# Designing a Minibinder Against DinB: An Interface in Questions

The target is damage-inducible protein DinB from Actinomycetes, in a sequence that may be one domain of the protein.

Target sequence: MTQHPSQPDPVTTELLGWIQQATDRICRSTDGLTEAQVRTPAARSGWSIAGLVGHVHDSTWFWLHHVIAGNPMQFGEDDGWDNDPALPFPELVARLRDDTARGCAAVAALASTDAPGWWPEGAWGGYRQDTVLGVLVHLLNDNAAHTGHLDLAREAIDGGVWDYGIDGVRLPD

Starting minibinder, 68 residues: SKVEVGDVEIVTVLGRKFEMTVTSVDKEKGIVKADARLGDRVIKITVVNYKPSQDLARIVKKKLSYLF

Modelled complex:
């Protein structure tokens, strides 16, 4: 791996950049919310912001650290869809930031056409991604959808809206 | 807990209620297969190294959650 020219694959680099931006947006979209607000169901379907952040963390870590980087996982671990987690919410946010950064760093040198290092046995019928590219696109697609879920949840709580990164969440006057 | 073929349980992921049905149990190898149905879609899940002390529905929920 390190014996190649020091030119990272631009497709891998681009997709990791968008994944990091999605994490940053998710984390910043929760700024100023209280523990009670993040633990209350945000939609009729019953999920809370705390559960969403925990899930995004577990999913991001799963796809980067376990699947692409090739560290097998034993299923049975908490996947983060917990509306009222024991961990304080600022620690959930910090964990998402830290593990996104660590996961991205661990796979940054891989070619987008490389096979993922591991794939869970028996998972999801015939669904499989054969390349780093396919896994990164899957992850980005899911996390982008979750930014939309969070945008609506935030607005329902206090009228705050994501301003596309200019200042972050803009509260109503 | 004892898992048997034909056991049915609701598994909820992002408000989506999957009907999980156990379709195969191999207790000696620790392999359990289940179908997770949402409307007309069926996602086939295989759980390996399954132990009776584990909660099968929670494991299936975790596996399904990684698709979302």
């Amino acid at each position: 791996m390190t014996q190649h020219p020091s030119q990272p694959d631009p497709v891998t680099t681009e997709l990791l950049g968008w994944i990091q931006q999605a994490t940053d947006r998710i984390c910043r979209s929760t700024d100023g919310l209280t523990e009670a607000q993040v633990r209350t169901p945000a939609a009729r379907s019953g999920w809370s912001i705390a559960g969403l952040v925990g899930h995004v963390h577990d999913s991001t870590w799963f796809w980067l650290h376990h699947v692409i980087a090739g560290n097998p996982m034993q299923f049975g671990e908490d996947d983060g869809w917990d509306n009222d987690p024991a961990l304080p919410f600022p620690e959930l946010v910090a964990r998402l930031r830290d593990d996104t950064a660590r996961g991205c760093a661990a796979v940054a040198a891989l070619a987008s056409t490389d096979a993922p290092g591991w794939w869970p046995e028996g998972a999801w019928g015939g669904y499989r991604q054969d390349t780093v590219l396919g896994v990164l696109v899957h992850l980005l697609n899911d996390n982008a959808a979750h930014t939309g879920h969070l945008d609506l949840a935030r607005e329902a709580i206090d009228g705050g809206v994501w301003d596309y990164g200019i200042d972050g969440v803009r509260l109503p006057d | 807990s004892k898992v048997e073929v034909g056991d049915v349980e609701i598994v909820t992921v992002l408000g989506r209620k999957f009907e999980m049905t156990v379709t195969s149990v191999d207790k000696e190898k620790g392999i359990v297969k289940a179908d997770a149905r949402l409307g007309d879609r069926v996602i086939k899940i295989t759980v390996v190294n399954y132990k009776p002390s584990q909660d099968l529905a929670r494991i299936v929920k975790k596996k399904l959650s990684y698709l979302f």

Nothing here has been measured in a lab: the structures are computed models, and each effect is called from a structure prediction model's own score for the interface.

## The C-terminal helix and the loop at position 14

What happens when L64, on the binder's C-terminal helix, becomes a larger, aromatic residue in the swap L64F? The working design is the starting design.

Prediction: L64F is deleterious, by a plain margin, and the working design stays as it is. L64 only grazes the target's W124, while F64 packs firmly against it. Elsewhere, the binder's N49 gains packing on the target's Q74 and K63 on A123, but the backbone of Y66 loses its hydrogen bond to H138. The added ring may disturb how the helix sits, an inference that would fit the lost bond. More contact at one position does not guarantee a better interface.

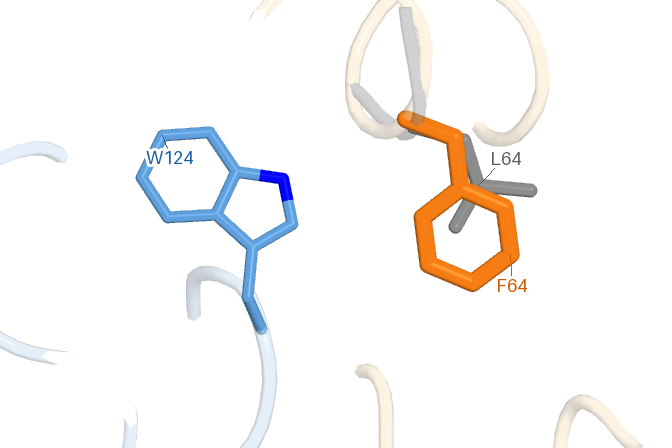
Close-up of L64F, with the old side chain in gray, the new one in orange and the target's W124 in blue. In every panel, a dashed line is a polar contact in that particular model; the text follows the consensus of the predictions, so the two can differ.

L14 sits in a binder loop. What does the swap L14N do, putting a polar amide where there was a greasy side chain?

Prediction: binding is sharply reduced, so L14 is kept. In the working design L14 packs on two target tryptophans, W47 and W81. N14 has only marginal contact with them, and with H146 and H149. The likely reason is polarity: asparagine gains little from lying against large nonpolar rings, and no hydrogen bond appears in compensation.

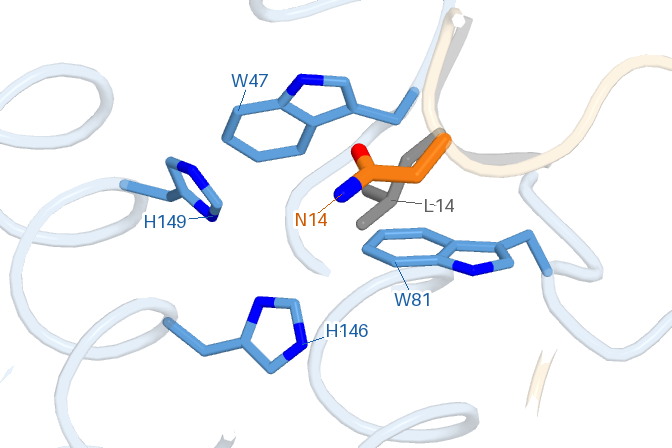
Close-up of L14N, with the target's W47, W81, H146 and H149.

Y66 is near the end of the helix. The swap Y66F removes only its hydroxyl group. Does that matter?

Prediction: affinity rises, and Y66F is carried forward into the working design. Y66 already packs on the target's S59, F62, W63, F75 and W124. F66 keeps all of these and adds D58 and M73, and its backbone still hydrogen-bonds to W63 and H138. Nearby, K62 gains packing on F75. The tyrosine hydroxyl makes no hydrogen bond to the target in the model, so a plausible inference is that a fully nonpolar ring suits this mostly aromatic pocket better.

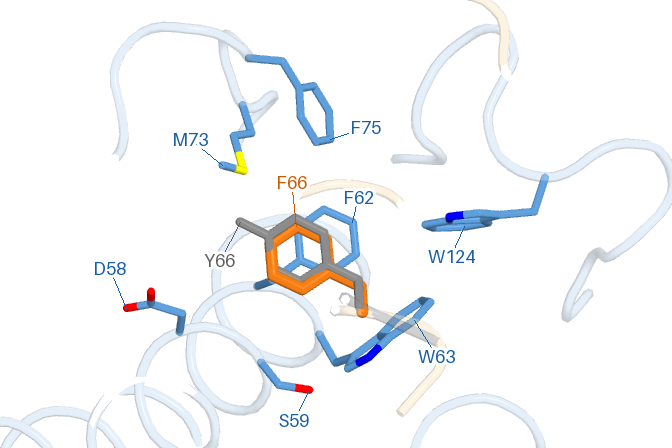
Close-up of Y66F, with the target's D58, S59, F62, W63, M73, F75 and W124.

Now take the same position the other way. What if F66 becomes a small, polar serine, in the swap F66S?

Prediction: this mutant scores far below the working design, which keeps F66. Of the seven target residues that F66 packs on, S66 still packs on only F62. Its backbone keeps the bond to W63 but loses the one to H138. The damage spreads along the helix: K62 loses a salt bridge with the target's D58, and the side chain of K63 loses a hydrogen bond to the backbone of E121. Serine is probably too small and too polar to fill a pocket lined with aromatic rings.

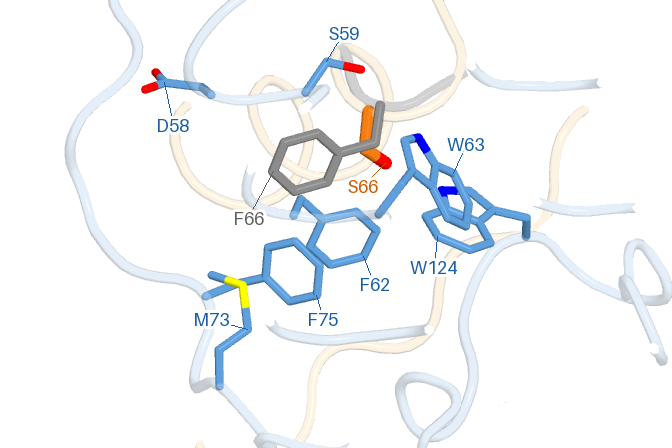
Close-up of F66S, with the target's D58, S59, F62, W63, M73, F75 and W124.

## The loop at position 54 and the edge of the strand

Q54 lies in the loop leading into the helix. What does the swap Q54Y do, trading an amide for a ring that carries a hydroxyl?

Prediction: Q54Y is beneficial and joins Y66F in the working design. Q54 makes only slight contact with the target's F75 and G76. Y54 packs on G76 and E77 and also hydrogen-bonds to E77. Around it, N49 gains a hydrogen bond to Q74, R58 a salt bridge with D82, and I59 packing on F75. There are costs: K63 loses its side-chain bond to the backbone of E121, and F66 no longer packs on M73. Tyrosine probably suits this spot because it offers both a broad surface and a polar group beside an acidic residue.

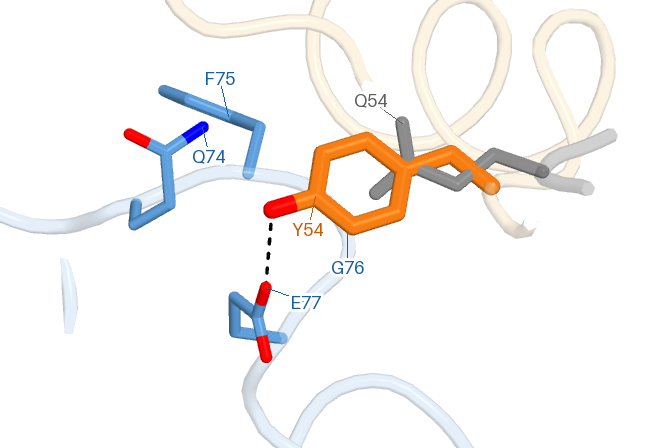
Close-up of Q54Y, with the target's Q74, F75, G76 and E77.

R41 is on strand 4 of the binder. What follows from R41E, which reverses its charge?

Prediction: affinity falls a long way, and R41 stays. The contacts do not explain this. R41 has no lasting contact with the target in the working design, and the model cannot place the mutant reliably, so there is no new interface to compare. The reversed charge may matter, but nothing here shows how. A residue away from the interface can still be costly to change.

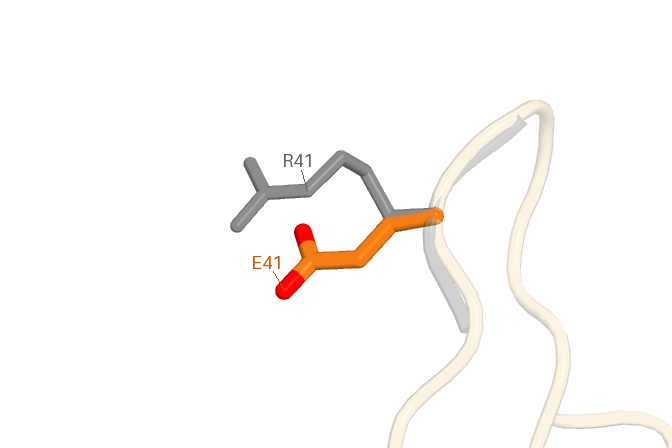
Close-up of R41E, laid onto the earlier design's pose, with no target residue close enough to be drawn.

## Along the face of the helix

L67 is the next-to-last residue of the binder. Does the swap L67Y, to a larger aromatic side chain, help or hurt?

Prediction: L67Y is strongly deleterious, and the working design keeps leucine. L67 packs on the target's W124 and Y127. The model offers no trustworthy pose for Y67, so its contacts cannot be read. One inference is that the space beside these two rings fits leucine but not a longer, bulkier side chain with a hydroxyl.

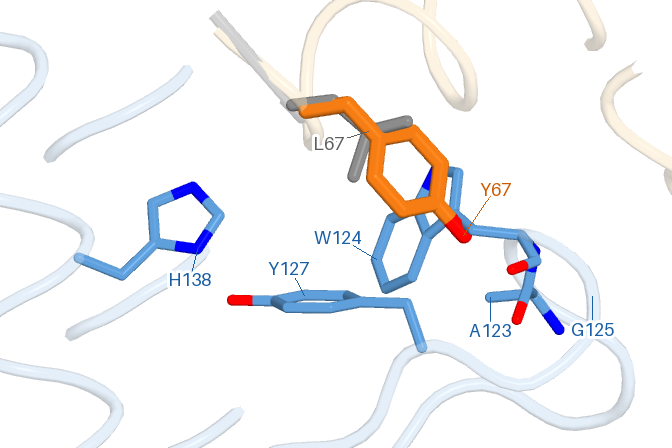
Close-up of L67Y, laid onto the earlier design's pose, with the target's A123, W124, G125, Y127 and H138.

K62, also on the helix, carries a positive charge. What does K62F do, replacing that charge with a nonpolar ring?

Prediction: binding is much reduced, and K62 remains. In the working design K62 forms a salt bridge with the target's D58 and packs on W81. Phenylalanine could in principle still stack on a tryptophan, but it cannot pair with an acid, and that loss is the probable reason. The mutant's pose is too uncertain to show what F62 touches instead.

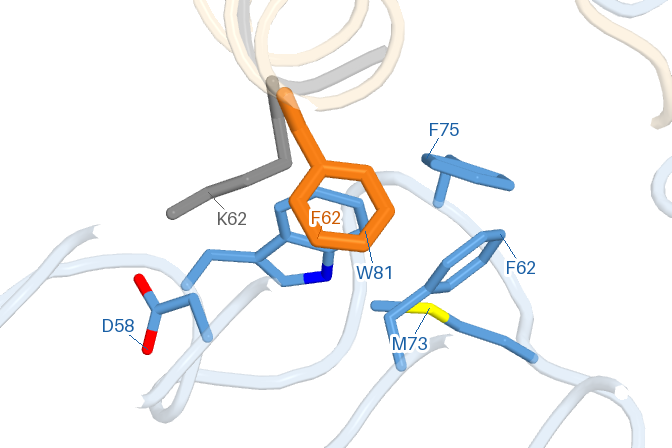
Close-up of K62F, laid onto the earlier design's pose, with the target's D58, F62, M73, F75 and W81.

Two helix swaps come together in L64A/F66M: one trims a leucine, the other trades a ring for a flexible, nonpolar chain. How does the pair fare?

Prediction: the pair scores far below the working design, so neither swap is kept. L64 has only light contact with the target's W124, whereas F66 packs on D58, S59, F62, W63, F75 and W124. Losing the ring at 66 looks like the heavier cost, but that is an inference: the swaps are not tested apart, and the mutant has no dependable pose.

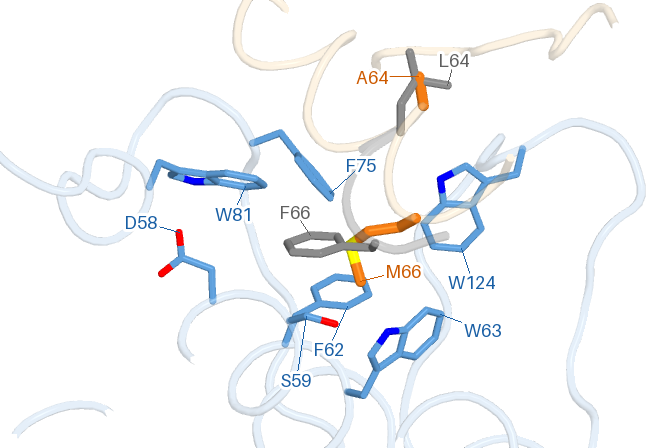
Close-up of L64A/F66M, laid onto the earlier design's pose, with the target's D58, S59, F62, W63, F75, W81 and W124.

K63 is one turn of helix before L67. What does K63Y do, exchanging a charged chain for an aromatic one?

Prediction: affinity is lower, though not drastically, and K63 stays for now. Locally the mutant looks richer. K63 packs on the target's F75, while Y63 packs on M73, F75, P120, A123 and W124, and the backbone bond to W124 survives. T46 gains hydrogen bonds to G122 and A123, and Y54 gains packing on F75. On the other side, I43 and I45 both lose their packing on W124, and N49 loses its bond to Q74. The bulky ring may gain its contacts at the expense of the neighboring strand.

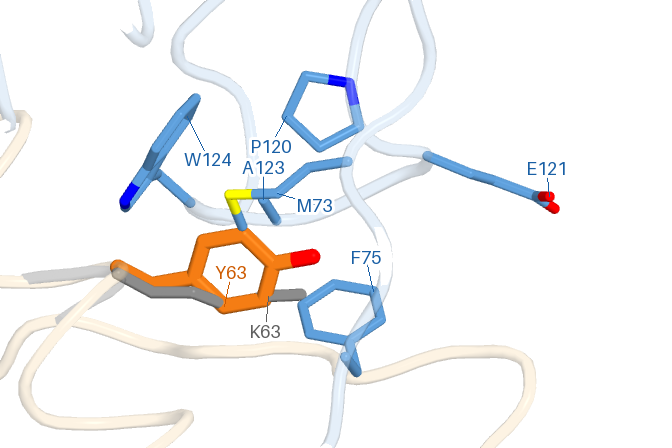
Close-up of K63Y, with the target's M73, F75, P120, E121, A123 and W124.

R58 and L67 lie on the same helix. What does the double swap R58L/L67A do?

Prediction: this mutant is strongly deleterious, and the working design is unchanged. R58 forms a salt bridge with the target's D82, and L67 packs on W124 and Y127. Leucine cannot make that salt bridge, and alanine offers far less surface to the two rings. Either change could contribute, and this pair cannot separate them. The model gives no confident placement for the mutant.

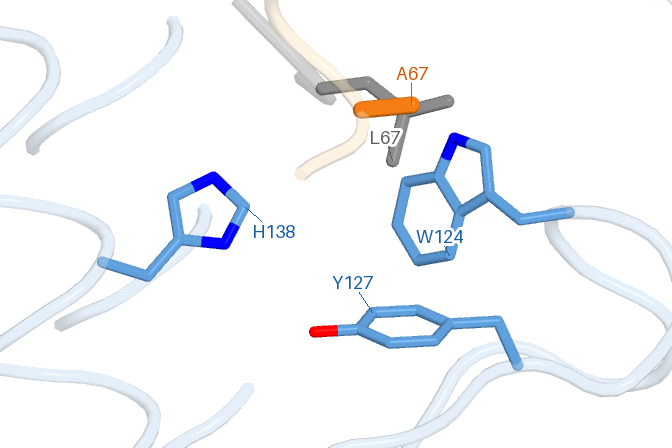
Close-up of L67A, from the R58L/L67A mutant, with the target's W124, Y127 and H138.

## Strand 4 and the helix beside it

I45 is on strand 4. What does I45D do, placing a negative charge where there was a nonpolar side chain?

Prediction: affinity drops severely, and isoleucine is kept. I45 packs on the target's W124. A charged aspartate is a poor partner for a large, mostly nonpolar ring, which is the likely reason, although no reliable pose of the mutant exists to confirm it.

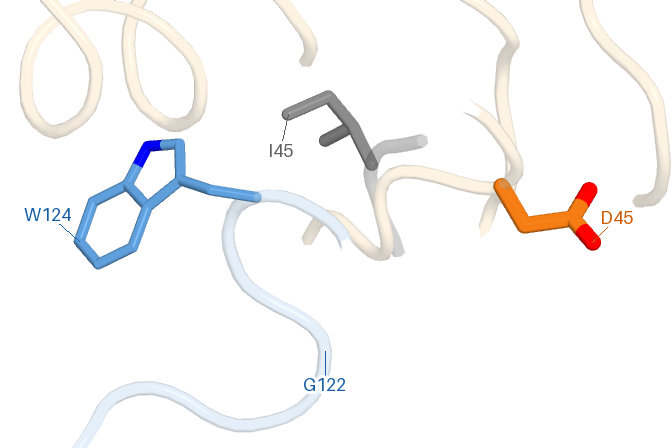
Close-up of I45D, laid onto the earlier design's pose, with the target's G122 and W124.

In R58V/K63M, two positively charged helix residues become nonpolar together. What is the effect?

Prediction: the double swap is beneficial, and both changes enter the working design. V58 has no lasting contact with the target, so the salt bridge from R58 to D82 is gone. M63 still packs on F75, adds A123, and keeps its backbone bond to W124. On the strand, the T46 side chain gains a hydrogen bond to the backbone of G122, and its backbone bond moves from G122 to A123. I45 loses its packing on W124. Methionine may suit position 63 by being nonpolar yet slim and flexible, but the two swaps are never separated, so the credit stays shared.

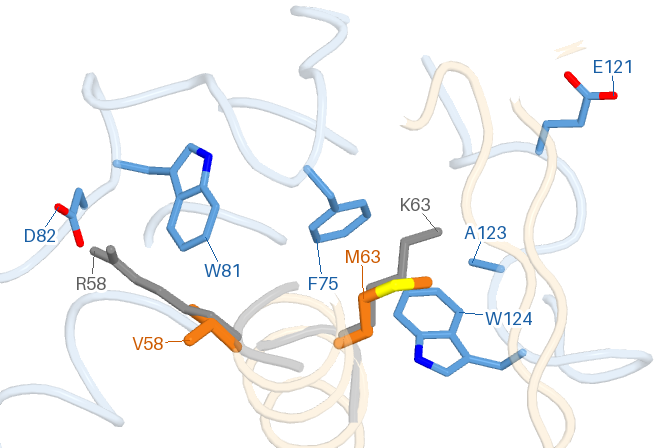
Close-up of R58V/K63M, with the target's F75, W81, D82, E121, A123 and W124.

I59 sits near the start of the helix. What does I59M do, replacing a branched nonpolar side chain with an unbranched one?

Prediction: this mutant falls far below the working design, and I59 is retained. I59 packs on the target's F75 and G76, but M59 keeps only F75. Some contacts appear: Y54 reaches F75, M63 reaches W124 and F66 reaches M73. Others vanish: V48 and N49 lose their hydrogen bonds to Q74, and K51 loses its salt bridge with E77. Since both side chains are nonpolar, shape is the probable issue, with the compact isoleucine fitting better.

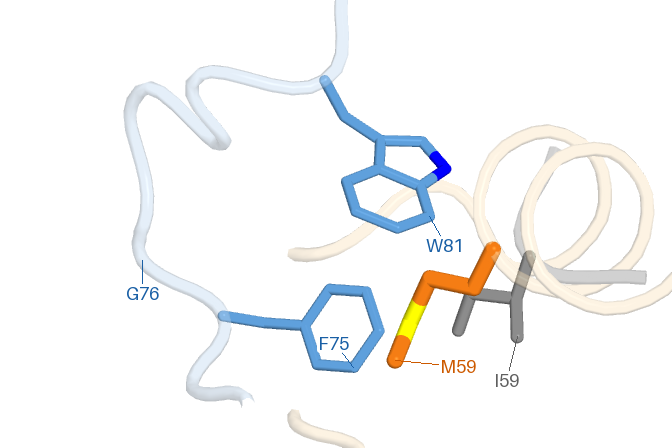
Close-up of I59M, with the target's F75, G76 and W81.

T46 is on strand 4. What does T46K do, exchanging a small polar side chain for a long, charged one?

Prediction: T46K is neutral, and the working design keeps threonine. Both residues pack on the target's G122 and share a backbone-to-backbone hydrogen bond with A123. The side chain's bond simply shifts, from the backbone of G122 to that of E121. With so much preserved, an even result is unsurprising.

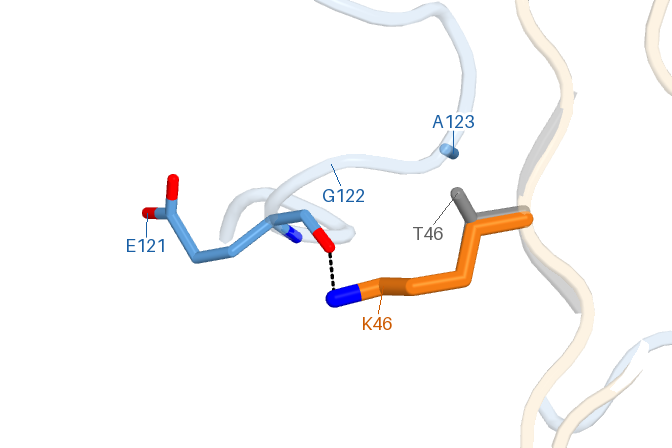
Close-up of T46K, with the target's E121, G122 and A123.

## The assembled interface

The best design overall carries Y66F, Q54Y, R58V and K63M, and its predicted affinity is far higher than that of the starting design. The model places its interface with confidence.

Final design: SKVEVGDVEIVTVLGRKFEMTVTSVDKEKGIVKADARLGDRVIKITVVNYKPSYDLAVIVKKMLSFLF

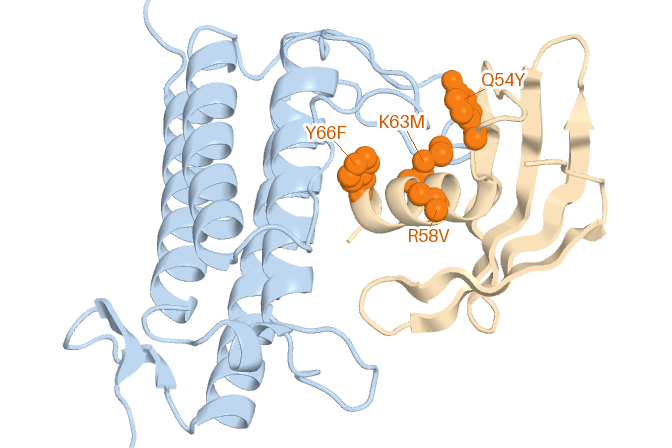
The whole final complex, with the target in pale blue, the binder in pale orange, and the side chains that differ from the start as orange spheres.

## What this target wants from a binder

The predictions favor a nonpolar helix face set against the target's aromatic cluster. Position 66 is its anchor: phenylalanine scores above tyrosine, and serine fails badly. Methionine also fails there, though only alongside L64A. Position 67 favors leucine; tyrosine does poorly, as does alanine when paired with R58L. Position 59 favors isoleucine over methionine. At position 64, leucine is the safer choice, since phenylalanine costs affinity despite touching more of W124.

Charge has a narrower role. Lysine at 62 is favored, facing the target's D58. At 63, methionine appears in the best design and tyrosine scores below lysine, but methionine's benefit is tied to R58V. The salt bridge from R58 to D82 seems dispensable in that pairing.

Outside the helix, the predictions favor leucine at 14, tyrosine at 54 beside E77, and a nonpolar residue at 45. Position 46 tolerates threonine or lysine, both of which keep the strand's backbone pairing. R41 is best left alone, for reasons the contacts do not reveal.

What to avoid is polar or acidic side chains against the tryptophans, small residues in the pocket at 66, and extra bulk added merely to gain contact.